A proline on an exposed loop marked out this site on the LexA repressor from Thermotogota. Near it lay a second proline and a patch of strand isoleucines, with polar and charged residues around the rim.

Target sequence: MKKELTDRQKKILDFVLSYIDSHGYPPSIRDIARAFRITPRGAIVHLNALEKKGYLTRGKRARSIKVLNRSEAIRLPVVGTIAAGNAIEAIENPTEIIEVPKAMIKIGFDHFLLRVRGESMIEEHILDKDYVVIRKQNTANNGDIVAVLTNSNEATLKKIYIEPEKIILKPANSKMQPIELKPENVKILGKMVGVIRIYG

Starting minibinder, 87 residues: MSDEELKKMSEEYVKRYEELMKKARETDDPEERKRIKQEAYVAYGNALIGFGLMLNDKKLKEELIKKAKKLRKKEEKLEEEAEKRRQ

Predicted structure:
């Protein structure tokens, strides 16, 4: 059973995780004490609290810390529509990062998130302020929900239908009109593969 | 993707389109033939989308799109002839 961490305990856990990621082995008690400018006994008290709360285990040997339930999540950037006239620039310099379950991603592909604005996809149960996980790809199949670049350099979500002479981009909102484009004029950024809604 | 990668991907979709249209002409079951033709049209559409994304050689891009459209007209004529034989 996991319990909520104090700010100090959270910082120590973050240090332990970062240390393992960078060194390939856990920090010693003295490494923690040095990093936080506390005594080794003070570090042990915090580690005991983390262990009791179910965040890690440790044995008697140096560098025996094992972090429990390490996240099966991937950190992805949120790409805004406000990027200075270029969505590609926004992808390279993200200001917001959200962790997503590994189950939403496909190995070997780049992914990013978009923040949904408006109600064009409400009939697919995608609401304003949702986050959508986009798998970066240049192609699509009929019925896919895709992120497409508009003339205003903004990404929008639409259902795509491919015909020999035209691409139909349908909003999932019966009050809105489909868009028809020549296939060579369609700029697909990727396919939607997940939706995240945060009630906060 | 680079322009070279986009070109290769799109050319594979053109080849897939040709293969599927030939397969459709050789398929007797009308519902399976319809399914195969729909898959062919999606392949053709993705080829054009990919060519359209190329940035660096506008002349080459236009030539590849024009060539793909000429091929589609040839394939549609062959499909019309095949339909006449089925009547």
């Amino acid at each position: 059973m996991k319990k909520e961490l104090t700010d100090r305990q959270k910082k120590i856990l973050d240090f332990v995780l970062s240390y393992i990621d960078s060194h390939g082995y856990p920090p010693s008690i003295r490494d923690i004490a040095r990093a936080f400018r506390i005594t080794p006994r003070g570090a042990i008290v915090h580690l005991n609290a983390l262990e009791k709360k179910g965040y890690l285990t440790r044995g008697k040997r140096a560098r025996s810390i094992k972090v429990l339930n390490r996240s099966e999540a991937i950190r992805l950037p949120v790409v805004g529509t406000i990027a200075a006239g270029n969505a590609i620039e926004a992808i390279e310099n993200p200001t917001e990062i959200i962790e997503v379950p590994k189950a939403m991603i496909k190995i070997g592909f780049d992914h990013f998130l978009l923040r949904v604005r408006g109600e064009s996809m409400i009939e697919e149960h995608i609401l304003d302020k949702d986050y959508v996980v986009i798998r970066k790809q240049n192609t699509a199949n009929n019925g896919d929900i895709v992120a497409v670049l508009t003339n205003s350099n903004e990404a929008t979500l639409k259902k795509i239908y491919i015909e020999p002479e035209k691409i139909i981009l349908k909003p999932a909102n019966s009050k809105m009109q489909p868009i028809e484009l020549k296939p060579e004029n369609v700029k697909i950024l990727g396919k939607m593969v997940g939706v995240i809604r945060i009630y906060g | 993707m680079s322009d070279e990668e986009l070109k290769k991907m799109s050319e594979e979709y053109v080849k897939r389109y040709e293969e599927l249209m030939k397969k459709a002409r050789e398929t007797d079951d009308p519902e399976e033939r319809k399914r195969i033709k729909q898959e062919a049209y999606v392949a053709y559409g993705n080829a054009l989308i990919g060519f359209g994304l190329m940035l660096n050689d506008k002349k080459l891009k236009e030539e590849l799109i024009k060539k793909a459209k000429k091929l589609r007209k040839k394939e549609e004529k062959l499909e019309e002839e095949a339909e006449k034989r089925r009547q």

The binder's second helix lay across the target's two prolines, Pro164 and Pro183, and reached Ile188. Its first helix met target Thr139, and its third formed salt bridges with target Glu165 and Glu184. Every structure and outcome here reflects a computed picture of the interface, with nothing measured at the bench. Each candidate was made from the working design, the best so far, and compared with it.

## Candidate 1: L55K

Binder Leu55, in the loop after helix 2, had no consistent contact with the target. Predicted affinity rose with L55K, and the mutation entered the working design. Lys55 found no steady partner either, so the contacts did not explain the gain.

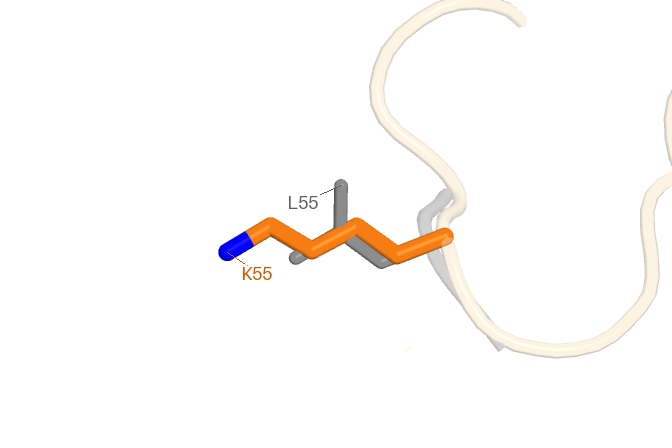
L55K, with the old side chain in gray and the new in orange; target residues, blue in other close-ups, are too distant to be drawn. Each close-up shows one of several predicted models, with close polar atoms joined by dashes; a bond that most other predictions lack is treated as absent in the text.

## Candidate 2: V42L and L48F

On binder helix 2, Val42 grazed target Ala140, Asn141, Asn142 and Ile162, while Leu48 rested on Pro183. Enlarging both was predicted to be severely damaging. No reliable binding pose emerged. Crowding was a plausible cause, though neither mutation could be singled out.

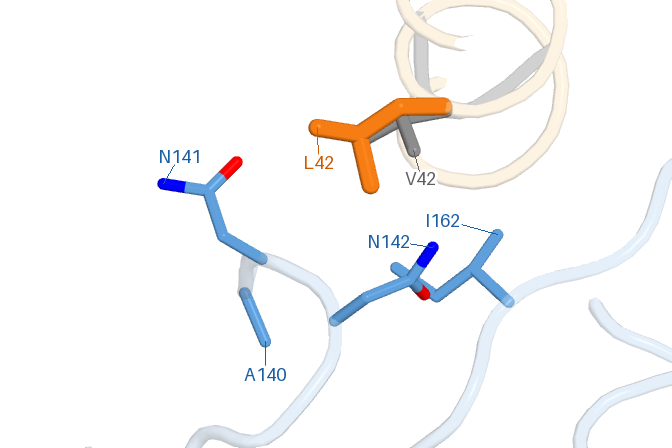
V42L laid onto the earlier design's pose, beside target Ala140, Asn141, Asn142 and Ile162.

## Candidate 3: Y44T and R72V

Binder Tyr44 lay against target Pro164, and Arg72 on helix 3 formed a salt bridge with target Glu165. Shortening both was predicted to be neutral, and the working design stayed as it was. Thr44 and Val72 only brushed Pro164, suggesting that neither the ring nor the salt bridge was essential.

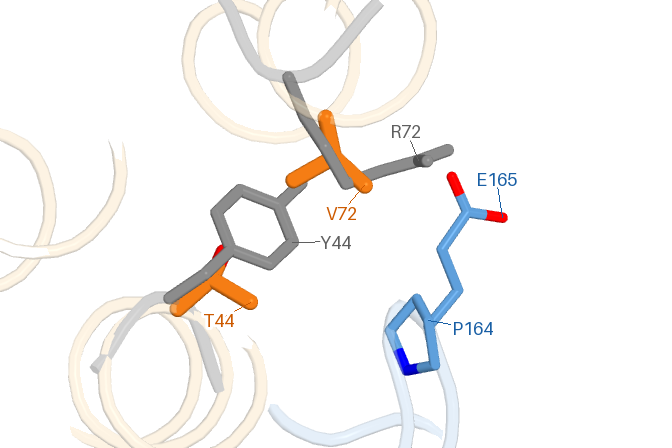
Y44T and R72V with target Pro164 and Glu165.

## Candidate 4: M1L and R72Y

This candidate replaced binder Met1, which skimmed target Asn138, and Arg72, the partner of target Glu165. Predicted affinity was higher, and both mutations were carried forward. Leu1 made the same faint contact, whereas Tyr72 settled against Pro164 and Glu165. Aromatic rings often sit well on proline, making tyrosine the likelier contributor, but its effect was not isolated.

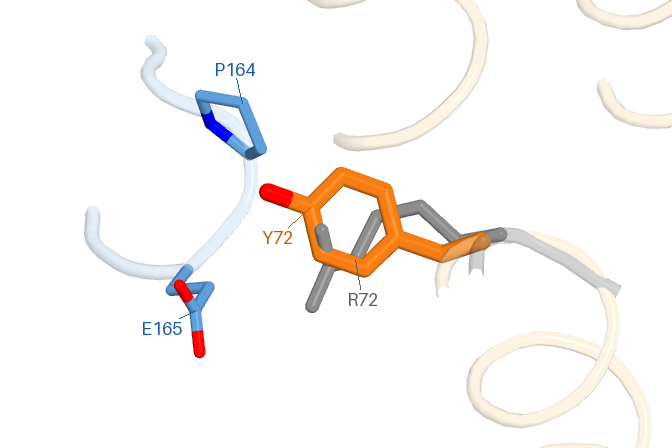
R72Y beside target Pro164 and Glu165.

## Candidate 5: L48F and G52I

Binder Leu48 sat on target Pro183, and Gly52, a helical turn along, lightly touched target Glu184. With L48F and G52I, predicted affinity fell steeply. The complex could not be modelled with confidence. Added bulk at either position may have kept helix 2 from lying against this target loop.

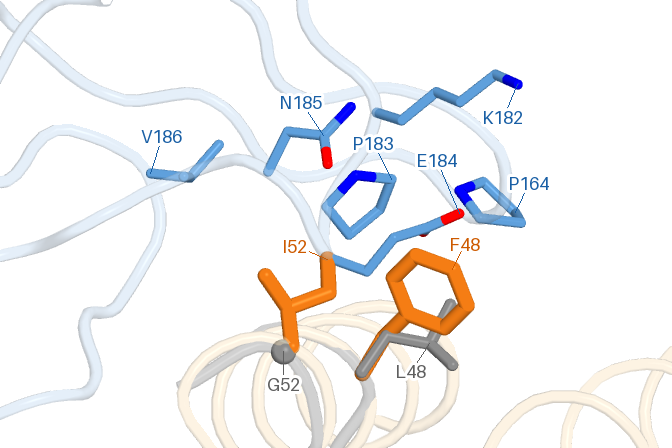
L48F and G52I laid onto the earlier design's pose, with target Pro164 and Lys182 through Val186.

## Candidate 6: Y41H and L48N

These mutations changed binder Tyr41, which leaned on target Pro164, and Leu48, which leaned on target Pro183. The pair was predicted to be deleterious. His41 and Asn48 still met their prolines, but binder Lys69 switched its salt bridge from target Glu184 to Glu165. Smaller, more polar side chains probably covered the nonpolar rings less well, although the loss could not be divided between them.

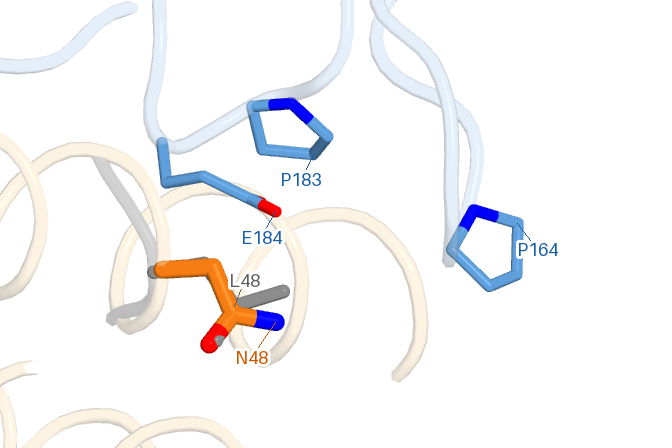
L48N with target Pro164, Pro183 and Glu184.

## Candidate 7: G45K and L53N

Binder Gly45 just reached target Ile162 and Pro183, while Leu53 contacted target Asn138 and Lys187. Predicted affinity decreased sharply when both were replaced. Lys45 pressed against Ile162, Pro164 and Pro183 and hydrogen bonded to the target backbone at Glu163 and Pro164, while Asn53 kept only Lys187.

Elsewhere on the binder, Ile49 gained target Ile167, but Tyr44 lost Pro164 and Tyr72 lost Glu165. The lysine may have made its new contacts at the cost of burying a charge and unsettling its neighbours, though L53N could also have contributed.

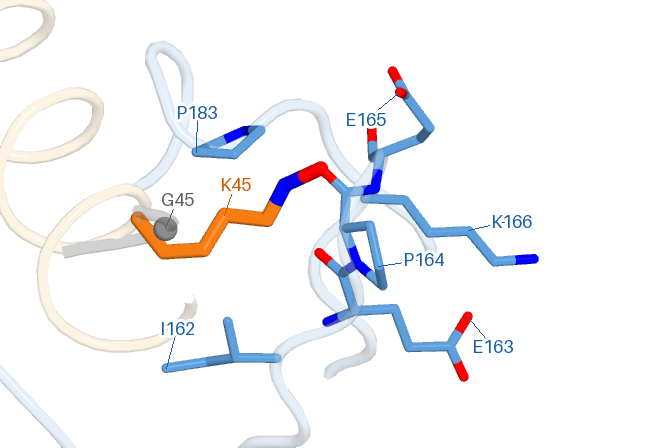
G45K among target Ile162 through Lys166 and Pro183.

## Candidate 8: V42N

Binder Val42, which in this comparison rested against target Ile162, became asparagine. Predicted affinity was lower. Asn42 made only glancing contact with target Ala140, Asn141, Asn142 and Ile162. The amide apparently gave up a small hydrophobic contact without earning a hydrogen bond from the nearby asparagines.

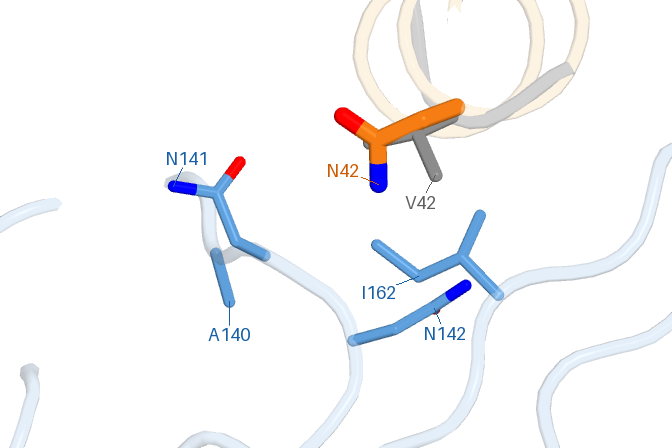
V42N beside target Ala140, Asn141, Asn142 and Ile162.

## Candidate 9: I49M and L53S

Binder Ile49 lay on target Pro183 and Ile188, and Leu53 on target Asn138 and Lys187. Together, I49M and L53S were predicted to be beneficial, and both joined the working design. Met49 kept the old partners and added target Ile160, Ile162, Ile167 and Val186, while Ser53 retained Lys187.

Binder Leu1, Leu6 and Met9 now closed around Asn138, although Tyr13 lost a hydrogen bond to target Thr139. The long, flexible methionine probably entered the hydrophobic patch more deeply than branched isoleucine could. The smaller serine may also have helped by making room near Asn138.

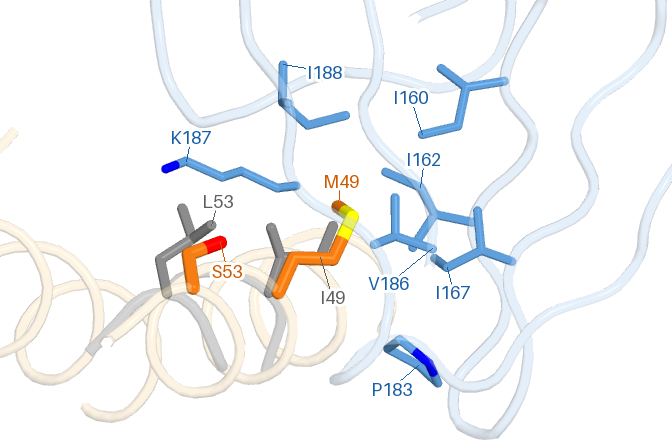
I49M and L53S with target Ile160, Ile162, Ile167, Pro183, Val186, Lys187 and Ile188.

## Candidate 10: N46V

Binder Asn46 contacted target Thr139 and hydrogen bonded to the backbone of Ala140. Replacing it with valine was predicted to be highly deleterious. Val46 still touched Thr139 but could not make the hydrogen bond, which likely left a backbone group of the target covered and without a partner.

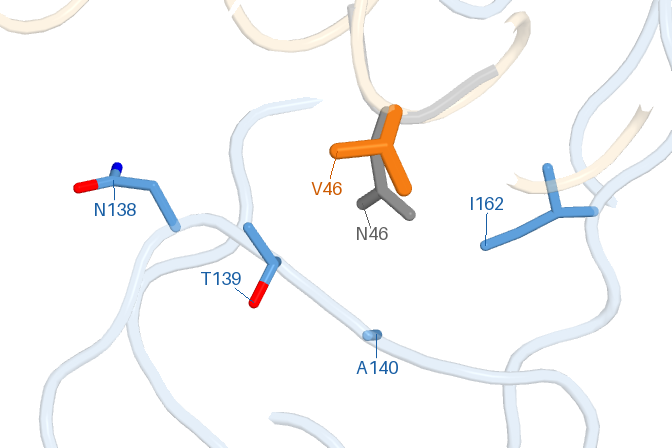
N46V with target Asn138, Thr139, Ala140 and Ile162.

## Candidate 11: G45A and S53G

This candidate added a methyl group at binder Gly45, close to target Ile162 and Pro183, and removed the Ser53 side chain that met target Lys187. Predicted affinity fell. Ala45 grazed target Ile162, Ile167 and Pro183, and Gly53 had no lasting contact. Binder Met49 lost target Ile160 and Ile162, and Leu6 lost Asn138. The methyl may have lifted helix 2, or the new glycine may have loosened it.

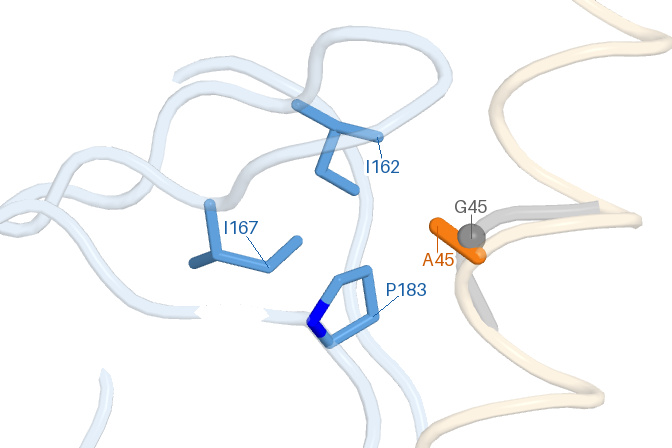
G45A facing target Ile162, Ile167 and Pro183.

## Candidate 12: G45K

Lysine was now the sole mutation, replacing binder Gly45 beside target Ile162 and Pro183. Predicted affinity was far lower, and no dependable pose was found. Lysine here was therefore enough for a large loss without any change at position 53, presumably through its bulk, its charge or both.

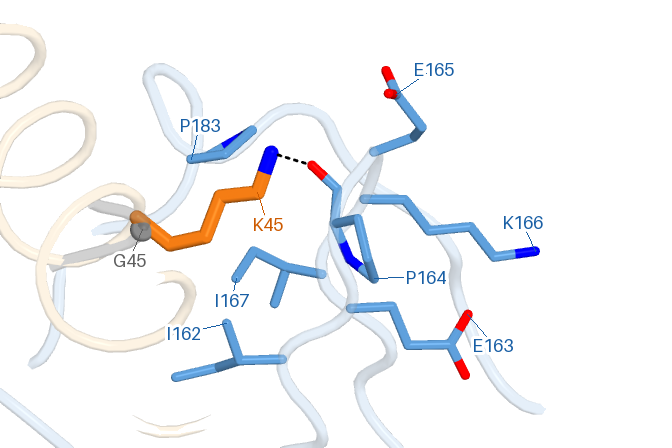
G45K with target Ile162 through Ile167 and Pro183.

## Candidate 13: G45L

An uncharged leucine took the place of the same binder glycine, opposite target Ile162 and Pro183. G45L was predicted to be strongly damaging, and the binder could not be placed with confidence. Since a hydrophobic side chain also fared badly on this nonpolar surface, lack of room was the simplest reading of the variants at position 45.

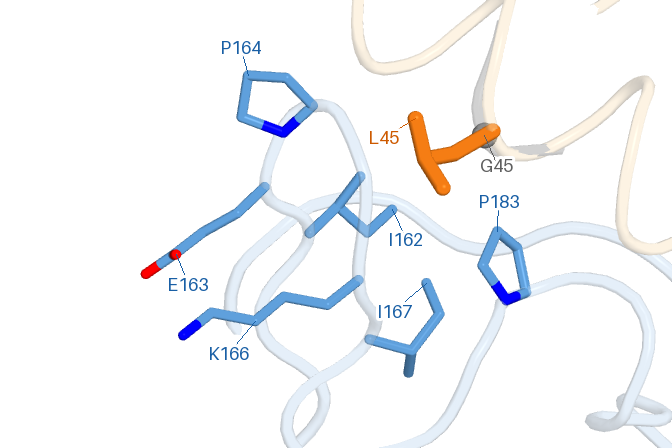
G45L with target Ile162, Glu163, Pro164, Lys166, Ile167 and Pro183.

## Candidate 14: L6M

Leu6, on binder helix 1, rested against target Asn138. The change to methionine was predicted to be tolerated, with no gain, and was not kept. Met6 made the same contact, so this edge position seemed to accept either nonpolar side chain.

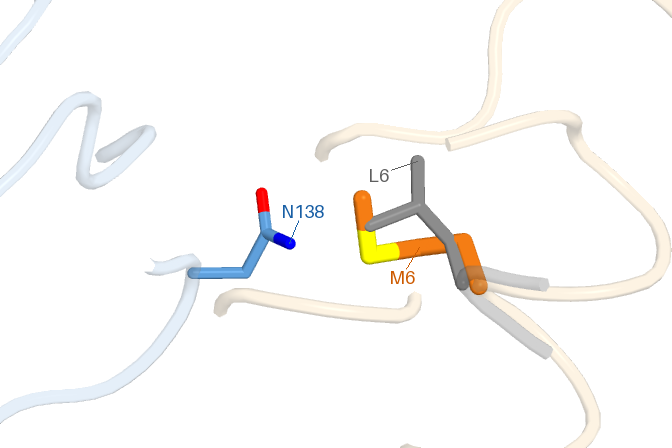
L6M next to target Asn138.

## Candidate 15: L1M and M9E

Binder Leu1 and Met9 both touched target Asn138, and Met9 also met Thr139. Predicted affinity was essentially unchanged by L1M and M9E, and neither was carried forward. Met1 held its contact, while Glu9 only skimmed its two neighbours. Packing at this rim probably contributed little.

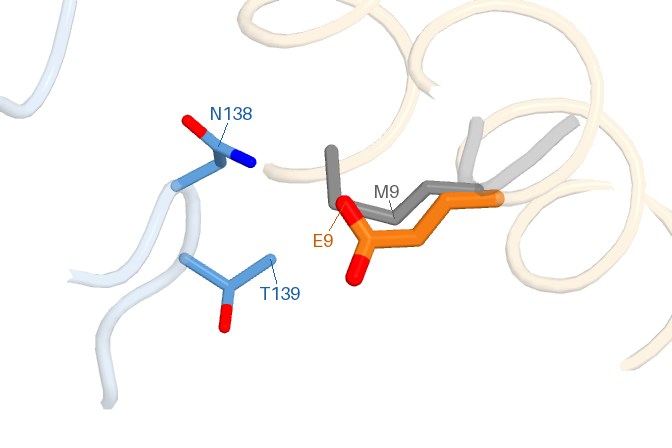
M9E beside target Asn138 and Thr139.

## Candidate 16: Y41V and V42F

Binder Tyr41 covered target Pro164, and Val42 sat lightly against target Ala140, Asn141, Asn142 and Ile162. Shrinking the first and enlarging the second brought a large decrease in predicted affinity. Val41 contacted target Glu163 and Pro164, and Phe42 only Asn142. The phenyl ring may have been too big for the valine's niche, in keeping with candidate 2, but losing the tyrosine could also have mattered.

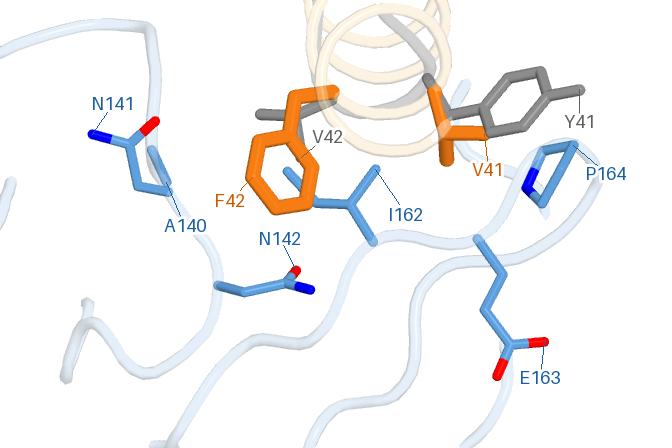
Y41V and V42F with target Ala140 through Asn142 and Ile162 through Pro164.

## Candidate 17: L48Y and Y72K

Binder Leu48 lay on target Pro183, and Tyr72 on target Pro164 and Glu165. Predicted affinity fell heavily with L48Y and Y72K. Tyr48 kept Pro183 and hydrogen bonded to target Glu184, and Lys72 formed a salt bridge with Glu165.

However, binder Glu76 came close to the like-charged Glu165, and binder Tyr44, Met49 and Ile65 lost target Pro164, Ile160 and Glu184, respectively. The new polar bonds apparently could not make up for the repulsion and disturbed packing.

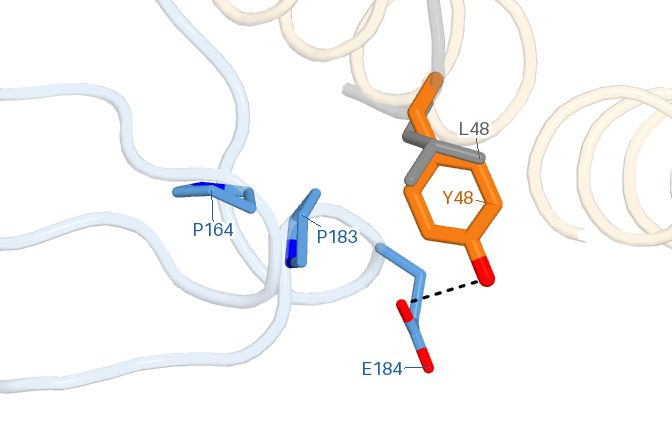
L48Y with target Pro164, Pro183 and Glu184.

## Candidate 18: M49I and Y72R

The starting residues returned at binder Met49, which spanned the target's hydrophobic patch, and Tyr72, which lay on target Pro164 and Glu165. This was predicted to be deleterious. Ile49 kept target Ile167, Pro183 and Ile188 but missed Ile160, Ile162 and Val186. Arg72 regained its Glu165 salt bridge without holding Pro164, and binder Ser53 lost target Lys187. Broad nonpolar contact seemed worth more than the restored charge pair, though the mutations were not separated.

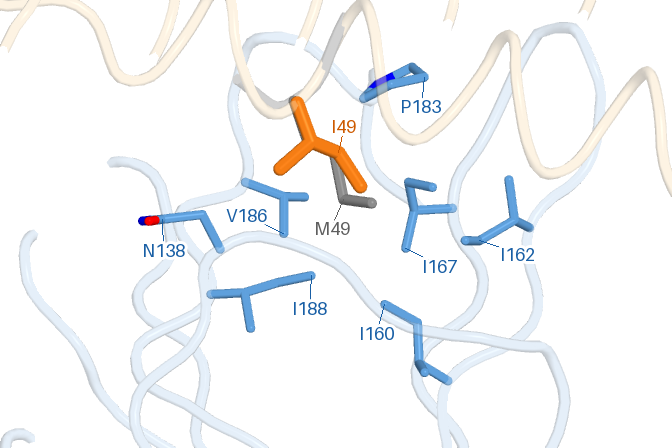
M49I with target Asn138, Ile160, Ile162, Ile167, Pro183, Val186 and Ile188.

## The final design and what the target favored

Candidate 9 was the best overall, carrying M1L, I49M, L53S, L55K and R72Y. Its predicted affinity was far higher than that of the start, and its interface was modelled with confidence.

Final sequence: LSDEELKKMSEEYVKRYEELMKKARETDDPEERKRIKQEAYVAYGNALMGFGSMKNDKKLKEELIKKAKKLYKKEEKLEEEAEKRRQ

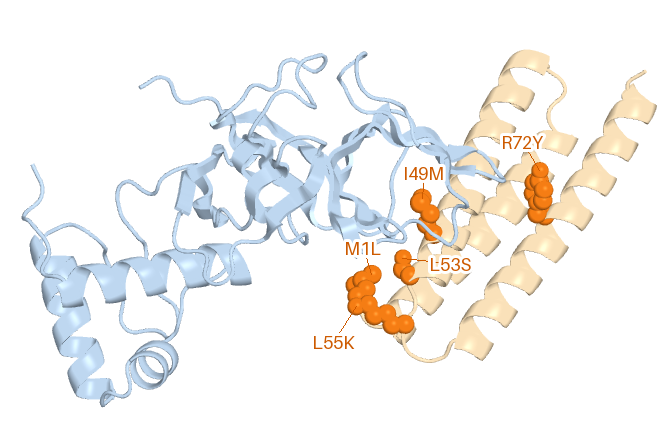
The final complex, with the target in pale blue, the binder in pale orange and the side chains that differ from the start as orange spheres.

The predictions favored a binder whose second helix lay close against the target's hydrophobic patch. The clearest needs were glycine at binder position 45, where there seemed to be little room, and asparagine at 46, bonded to the backbone of target Ala140. A long, flexible methionine at 49 reached among the target's isoleucines, and tyrosine at 72 covered target Pro164, although each gained only alongside another mutation, L53S and M1L respectively.

Around that core, the predictions favored keeping binder Val42 small and nonpolar, with Tyr41 and Leu48 on the target's prolines. Binder Lys55 was predicted to be advantageous for no evident reason, even ending up near the like charge of target Lys187. Binder positions 1, 6, 9 and 44 tolerated the changes tried. The things to avoid were a large side chain at 45, loss of the hydrogen bond at 46, a polar amide at 42 and, on the evidence of paired mutations, extra bulk at 42, 48 or 52.